The target is a rhodanese-related sulfurtransferase from Acidobacteriota, or possibly one domain of it. Its binding site comprises a largely hydrophobic helix face, an adjacent strand edge and the surrounding loops.

Target sequence: MALEVEQIRSLEMSELNLITKLADWYSQQCNGEWEHRSGIDIGTLDNPGWILKVNLRETPLEAVKFEPISATKGESDWIDCQKRDGQFVGAGDPSKLALILEHFLRFAGKL

Starting minibinder, 67 residues: MSEEFREFIIAGLLAFLEASRAYVENPDEDIRIRLTIRGNRARFTVTDPDGNVYEIVRELPFRRRRQ

Predicted starting complex, target first:
């Protein structure tokens, strides 16, 4: 059914907003073909951290330039977002998942 | 896109975020988390430190196919 109210309250409102906007973007790209070849992948890294990959081919973002983001302040404070090979690739330490999502969504014009 | 599809993707992403909180709190553990969203399907996988794999696949009530 619907999510529990306590689960929603345990998330920051900004995280809920990011999730909603990502889902909206994905839905807008679905045309019966794009989503079956590629879509969205989010996973953990071994040393540790997050990685987000979003296929941009055959979306309006394929032709849009993304200014790479790279900041390293230590093993536990780093972020690296770039567009390459037709994909947005954002990675960061375990605390950076929301920031990675923000960078993608700003790039996609949703923030 | 249908409201049901949108709500399904949001629910999958929220469940993923909830599971990820344990990872953030204990990043040194050998826990792997993946979310893959393709077509009408969301696949959520967790691998625990012992190597056991737990997988949830959620499918939407209808599918879209184009040539």
């Amino acid at each position: 059914m619907a999510l529990e109210v306590e689960q929603i309250r345990s998330l920051e409102m900004s995280e809920l907003n990011l999730i909603t906007k990502l889902a909206d973007w994905y839905s807008q790209q679905c045309n019966g073909e794009w989503e079956h070849r590629s879509g969205i992948d989010i996973g953990t890294l071994d040393n540790p951290g997050w990685i987000l990959k979003v296929n941009l081919r055959e979306t309006p973002l394929e032709a849009v330039k993304f200014e790479p983001i790279s900041a390293t302040k230590g093993e536990s404070d780093w972020i690296d977002c770039q567009k390459r090979d037709g994909q947005f690739v954002g990675a960061g330490d375990p605390s950076k998942l929301a920031l990675i999502l923000e960078h993608f969504l700003r790039f996609a014009g949703k923030l | 896109m249908s409201e049901e599809f949108r709500e399904f993707i949001i629910a999958g992403l929220l469940a993923f975020l909830e599971a990820s909180r344990a990872y953030v709190e204990n990043p040194d553990e050998d826990i792997r988390i993946r979310l893959t969203i393709r077509g009408n399907r969301a696949r959520f996988t967790v691998t625990d430190p012992d190597g056991n794999v737990y997988e949830i696949v959620r499918e939407l009530p209808f599918r879209r196919r184009r040539q």

The binder's first helix lies across target Ile19, Ala23, Tyr26 and Trp50, while its first strand pairs with the target backbone at Ile40, Ile42 and Thr44. All structures and binding changes described here are computed, not measured. Each variant is built on and compared with the best design so far, called the template.

The first variant has histidine in place of Phe16, a helix residue resting on target Ile42 and Trp50. The result is a predicted loss of affinity. Histidine keeps both contacts, but binder Tyr23 loses target Gly49, Trp50 and Pro94. The more polar ring probably suits this hydrophobic patch less well.

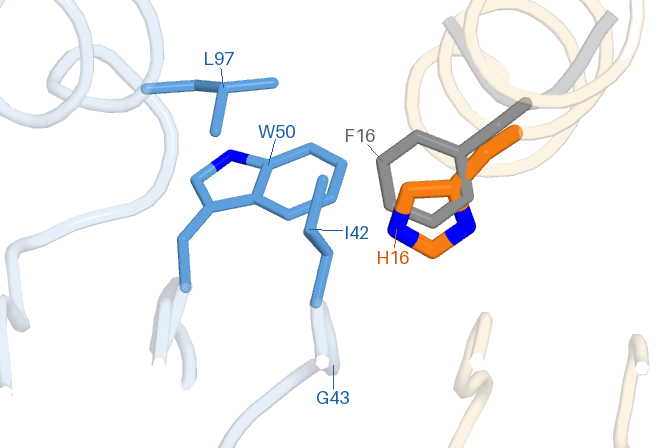
Histidine (orange) in place of Phe16 (gray), with target Ile42, Gly43, Trp50 and Leu97 (blue). Each close-up shows one of several predicted models, with close polar atoms joined by dashes; the discussion ignores those that don't recur across predictions.

Methionine in place of Val24 lengthens a helix side chain that only grazes target Trp50 and Pro94. This variant is expected to keep roughly the template's affinity. Methionine settles against Pro94, apparently to little benefit, and is not retained.

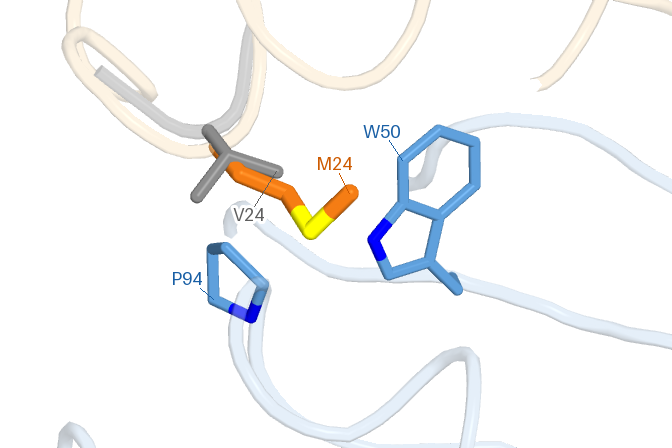
Methionine in place of Val24, with target Trp50 and Pro94.

Phenylalanine in place of Leu14 enlarges a helix residue touching target Leu16. The predicted affinity it confers about equals the template's. The ring reaches target Ile8, Leu11, Leu16 and Ile19, so broader contact need not mean improvement.

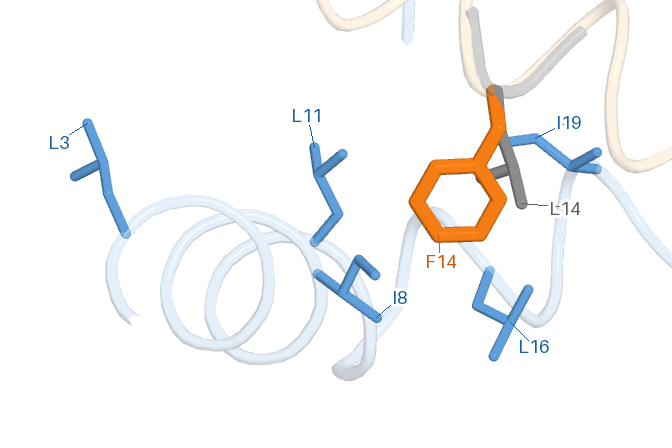
Phenylalanine in place of Leu14, with target Ile8, Leu11, Leu16 and Ile19.

The next variant carries glutamate in place of Ser20, which meets target Trp50 from the helix, and glutamine in place of Arg64, a loop residue without stable target contact. Modelled affinity falls. Glu20 touches target Trp50 and Leu97 but approaches target Glu15. Charge repulsion is a plausible cause, although neither substitution is tested alone.

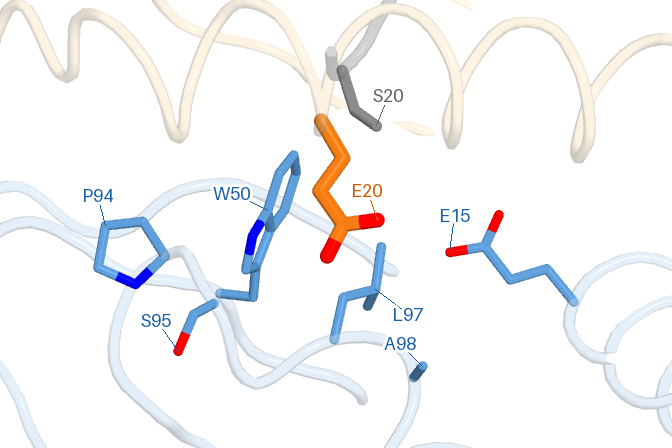
Glutamate in place of Ser20, with target Glu15, Trp50 and Leu97.

Asparagine in place of Leu17 and aspartate in place of Ser20 alter helix residues that contact target Ile19 and Trp50, respectively. The variant is predicted to lose affinity. It cannot be placed reliably on the target, so its contacts are unknown, but burying polar and charged groups here may be costly.

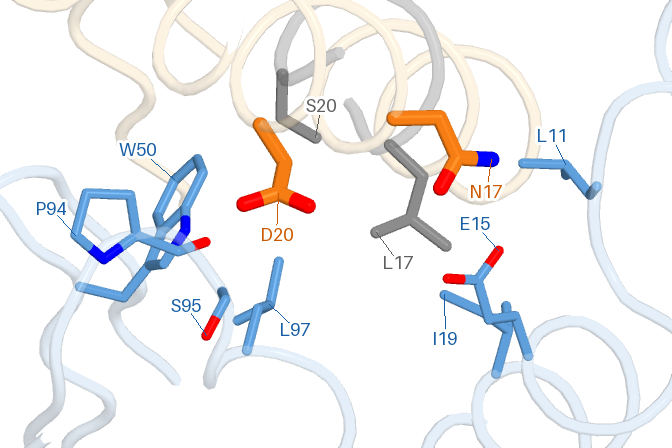
Asparagine in place of Leu17 and aspartate in place of Ser20, laid onto the template's pose near target Ile19 and Trp50.

Leucine in place of Ile9, which lies against target Ala23 and Tyr26, accompanies valine in place of Ala22, a helix residue off the interface. Together they confer a computed affinity close to the template's. Leu9 keeps only Ala23, and contacts with target Cys30 and Pro48 lapse elsewhere, without evident net cost.

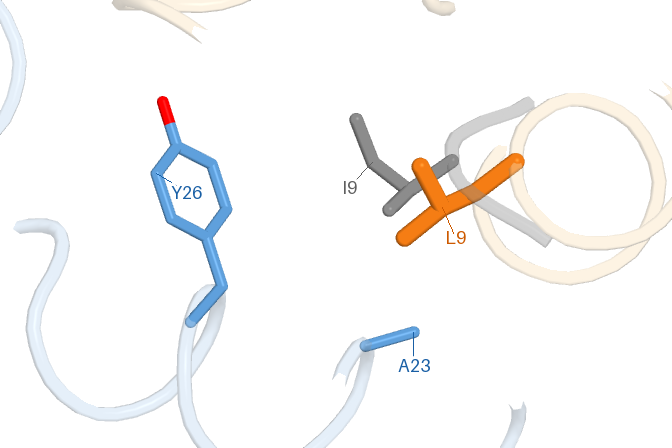
Leucine in place of Ile9, with target Ala23 and Tyr26.

Glycine in place of Asp30 changes a loop residue that precedes the first strand and has no lasting target contact. The variant shows a large predicted gain in affinity and becomes the template. Gly30 also stays clear of the target, but binder Phe16 now reaches target Gly43 and Leu97. Glycine's backbone freedom may let the helix and strand seat better, or removing the charge may help.

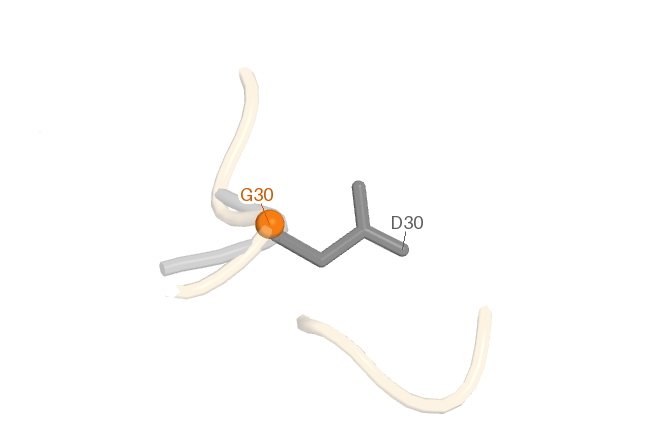
Glycine in place of Asp30, with no target residue near enough to draw.

Phenylalanine in place of Pro27 modifies the same loop where it meets target Pro48 and Pro94. The variant is expected to hold about the template's affinity. The ring keeps both partners, while binder Arg21 gains a salt bridge to target Glu12 and binder Ile33 reaches target Trp50, seemingly without net advantage.

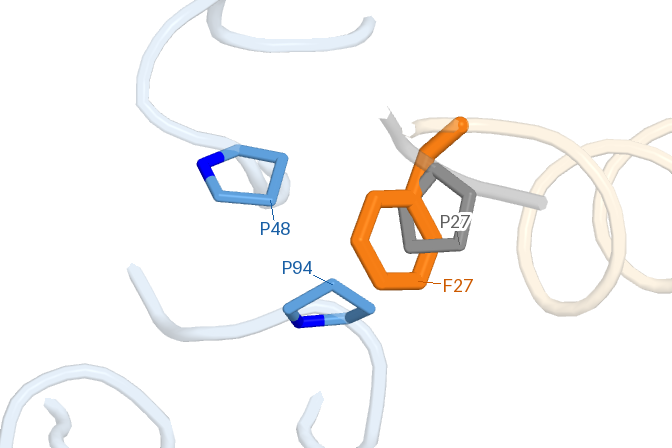
Phenylalanine in place of Pro27, with target Pro48 and Pro94.

Leucine in place of Ile9 now appears alone, at the helix contact with target Ala23 and Tyr26. Its predicted affinity trails the template's. Both contacts persist, but binder Phe16 loses target Gly43 and Leu97, and binder Leu35 loses its packing against target Ile42. The altered branching may disturb the fit acquired with Gly30, which the earlier leucine variant lacked.

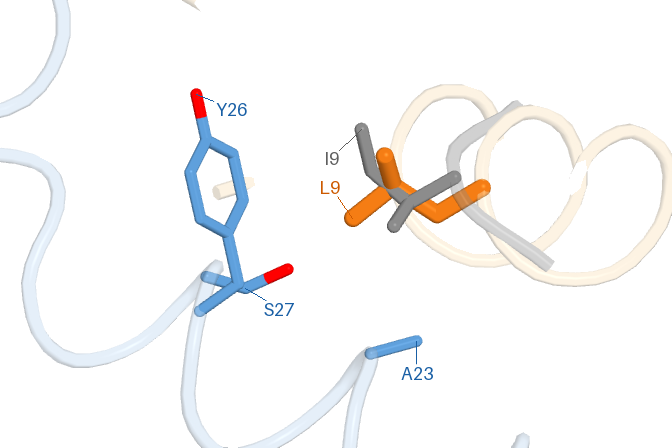
Leucine in place of Ile9, with target Ala23, Tyr26 and Ser27.

Proline in place of Met1, which touches target Ser27 and Cys30, is paired with methionine in place of Val24, next to target Pro94. The prediction is near parity in affinity. Pro1 keeps only Ser27, while Met24 spreads over target Thr44, Gly49, Trp50 and Pro94. Again, methionine's wider reach brings no evident reward.

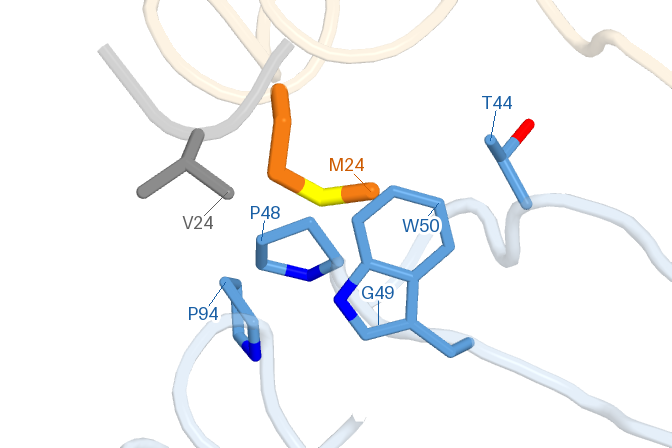
Methionine in place of Val24, with target Thr44, Gly49, Trp50 and Pro94.

Another variant has serine in place of Arg6, the helix's salt-bridge partner for target Asp24, and asparagine in place of Gly39, whose loop backbone hydrogen-bonds to target Tyr26 and Glu35. It is expected to lose affinity. Ser6 makes no stable contact, Asn39 exchanges Tyr26 for target His36, and the binder shifts, drawing its Phe5 off target Tyr26, Ser27 and Cys30. Either the missing bridge or a stiffer turn could be responsible.

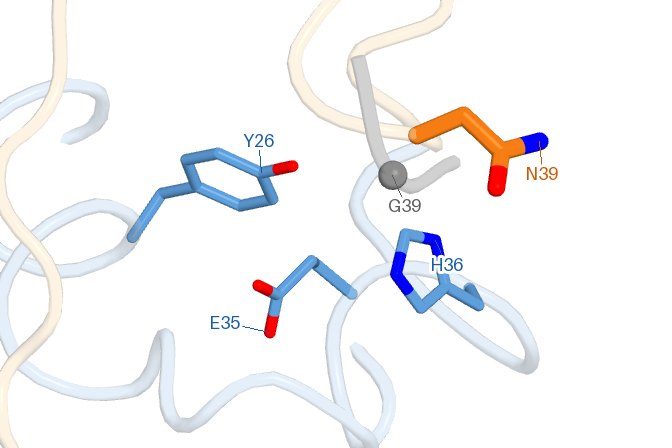
Asparagine in place of Gly39, with target Tyr26, Glu35 and His36.

Lysine in place of Arg6 changes the residue paired with target Asp24. The modelled affinity it confers roughly matches the template's. Lysine preserves the salt bridge and touches target Ser27, suggesting that either positive side chain serves.

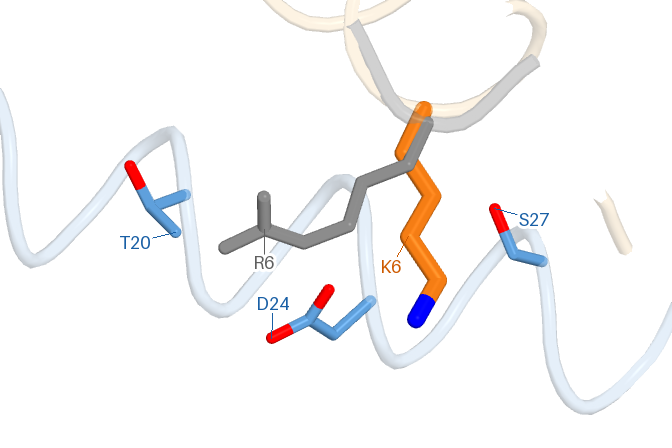
Lysine in place of Arg6, with target Thr20, Asp24 and Ser27.

Isoleucine in place of Pro27 returns to the loop contact with target Pro48 and Pro94. The variant gives a predicted affinity gain and becomes the template. Both contacts remain and binder Ile33 reaches target Trp50, though binder Tyr23 loses target Leu45 and Pro94. Phenylalanine touches the same prolines without benefit, so the contacts leave the gain unexplained; a compact, branched shape may fit better.

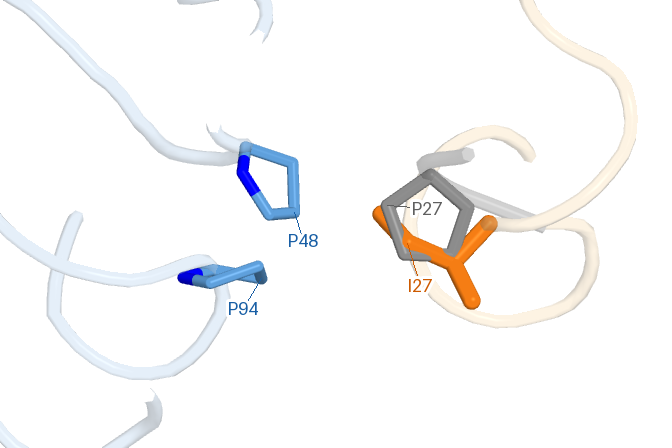
Isoleucine in place of Pro27, with target Pro48 and Pro94.

Proline in place of Met1, beside target Ser27, is next combined with tyrosine in place of Leu60, a third-strand residue outside the interface. This variant is predicted to gain affinity, and both substitutions are carried forward. The contacts are unchanged and offer no explanation, and neither substitution can be credited alone.

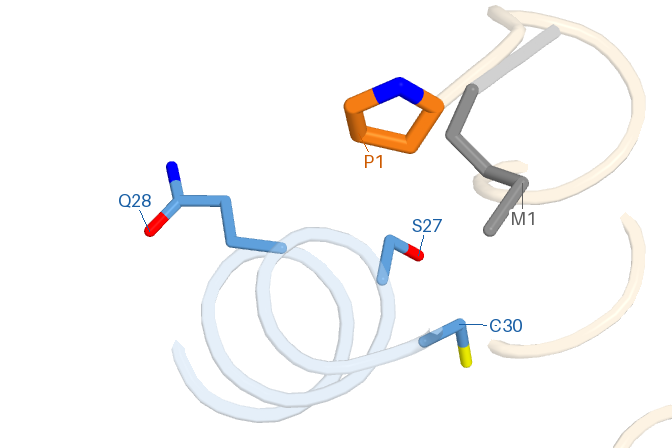
Proline in place of Met1, with target Ser27, Gln28 and Cys30.

Aspartate in place of Ala19 alters a helix position with no persistent target contact. The computed affinity falls far below the template's. Asp19 likewise has no target partner, but contacts rearrange along the helix, with binder Leu13, Leu17 and Tyr23 losing target Ala23, Glu15 and Thr44, respectively. Aspartate forms helices poorly and may unsettle this one.

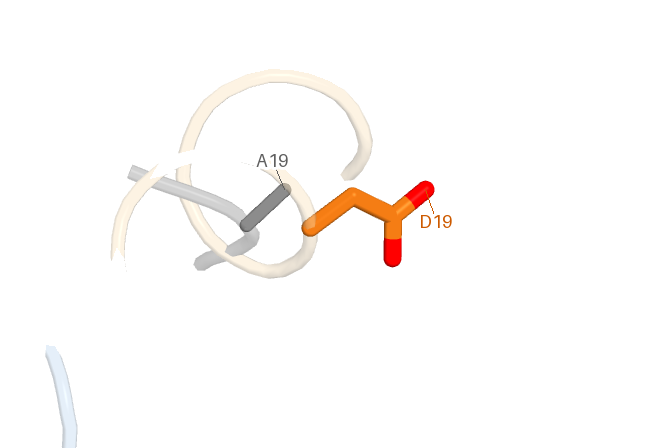
Aspartate in place of Ala19, with no target residue near enough to draw.

Histidine in place of Glu18 changes the adjacent helix residue, also without a regular target partner. Predicted affinity stays about level. His18 remains off the interface, which probably explains the tolerance, while binder Tyr23 gains a hydrogen bond to the backbone of target Gly49.

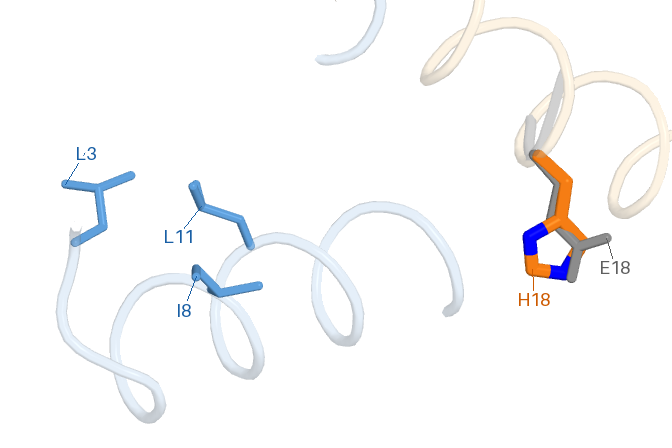
Histidine in place of Glu18, with target Leu3, Ile8 and Leu11.

Phenylalanine in place of Leu14, now against target Ile19, comes with histidine in place of Leu35, a strand residue that pairs with and rests on target Ile42. The variant is expected to retain about the same affinity. Phe14 adds target Leu16, while His35 loses the packing but keeps the backbone hydrogen bond, perhaps the more important interaction.

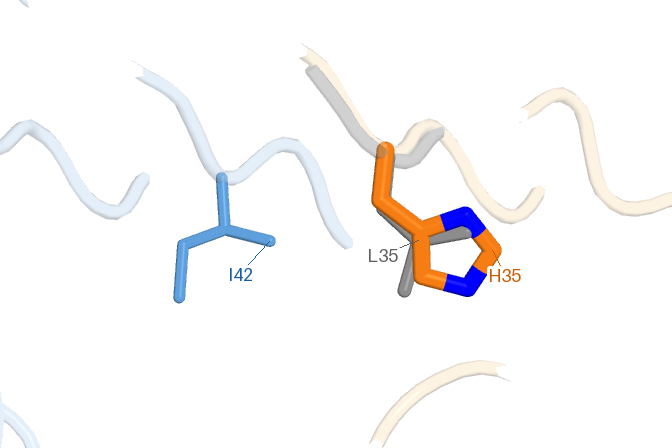
Histidine in place of Leu35, with target Ile42.

Phenylalanine in place of Leu13 enlarges the helix residue facing target Ile19, Leu22 and Ala23. Its predicted affinity essentially equals the template's. The ring adds target Ile40, but binder Phe5 and Leu14 lose target Tyr26 and Ile19, respectively, so the changes may cancel.

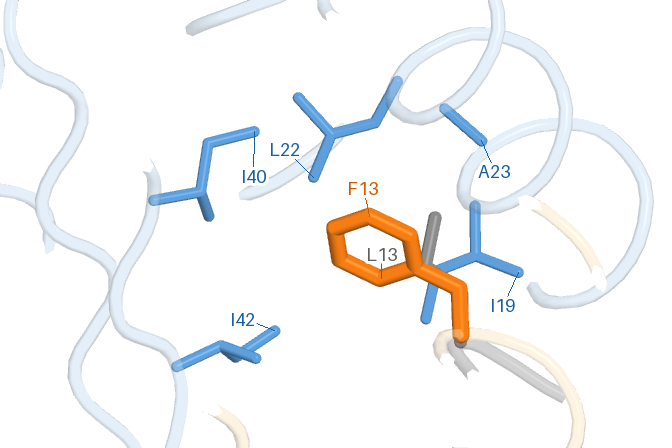
Phenylalanine in place of Leu13, with target Ile19, Leu22, Ala23 and Ile40.

Valine in place of Ile33 shortens a strand residue that hydrogen-bonds to target Thr44 through its backbone and touches both Thr44 and Trp50. The outcome is approximate parity in modelled affinity. Valine loses Trp50 but keeps every Thr44 interaction, suggesting that strand pairing matters more than the extra methyl group.

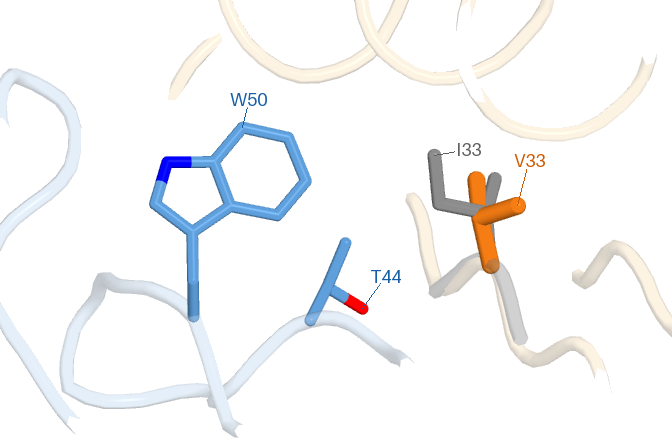
Valine in place of Ile33, with target Thr44 and Trp50.

The best design overall carries proline in place of Met1, isoleucine in place of Pro27, glycine in place of Asp30 and tyrosine in place of Leu60. Its predicted affinity far exceeds that of the starting design, and its interface is modelled with confidence.

Final sequence: PSEEFREFIIAGLLAFLEASRAYVENIDEGIRIRLTIRGNRARFTVTDPDGNVYEIVREYPFRRRRQ

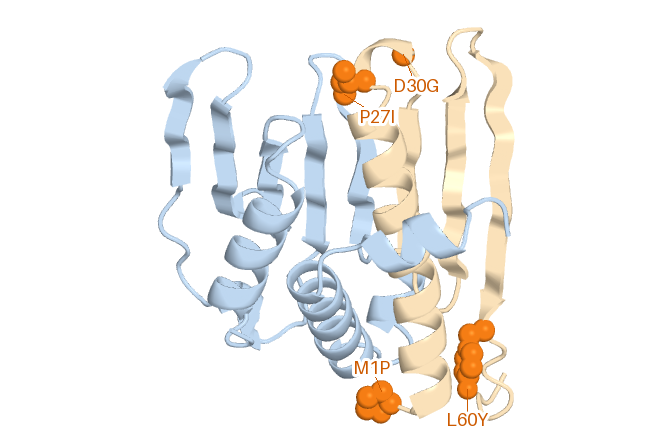
The final complex, with the target pale blue, the binder pale orange and substituted side chains as orange spheres.

The predictions favor a binder that sets a hydrophobic helix beside a paired strand. Binder Phe5, Ile9, Ile10, Leu13 and Leu17 cover the target helix around Ile19, Ala23 and Tyr26, while binder Phe16, the small, neutral Ser20 and Tyr23 gather around target Trp50. Binder positions 33, 35 and 37 supply backbone hydrogen bonds to target Thr44, Ile42 and Ile40. Positive side chains complement the target's acids, with arginine or lysine at binder position 6 meeting Asp24, and binder Arg32 and Arg38 meeting Asp46 and Asp41.

In the binder's connecting loop, the predictions prefer isoleucine at 27 and especially glycine at 30. They disfavor aspartate at 19, histidine at 16 and, with Gly30 present, leucine at 9. Less certainly, because the substitutions come in pairs, they argue against an acid at 20, a polar residue at 17, and losing the charge at 6 together with the glycine at 39. Extra bulk at 13, 14 or 24 adds contacts without improving predicted affinity.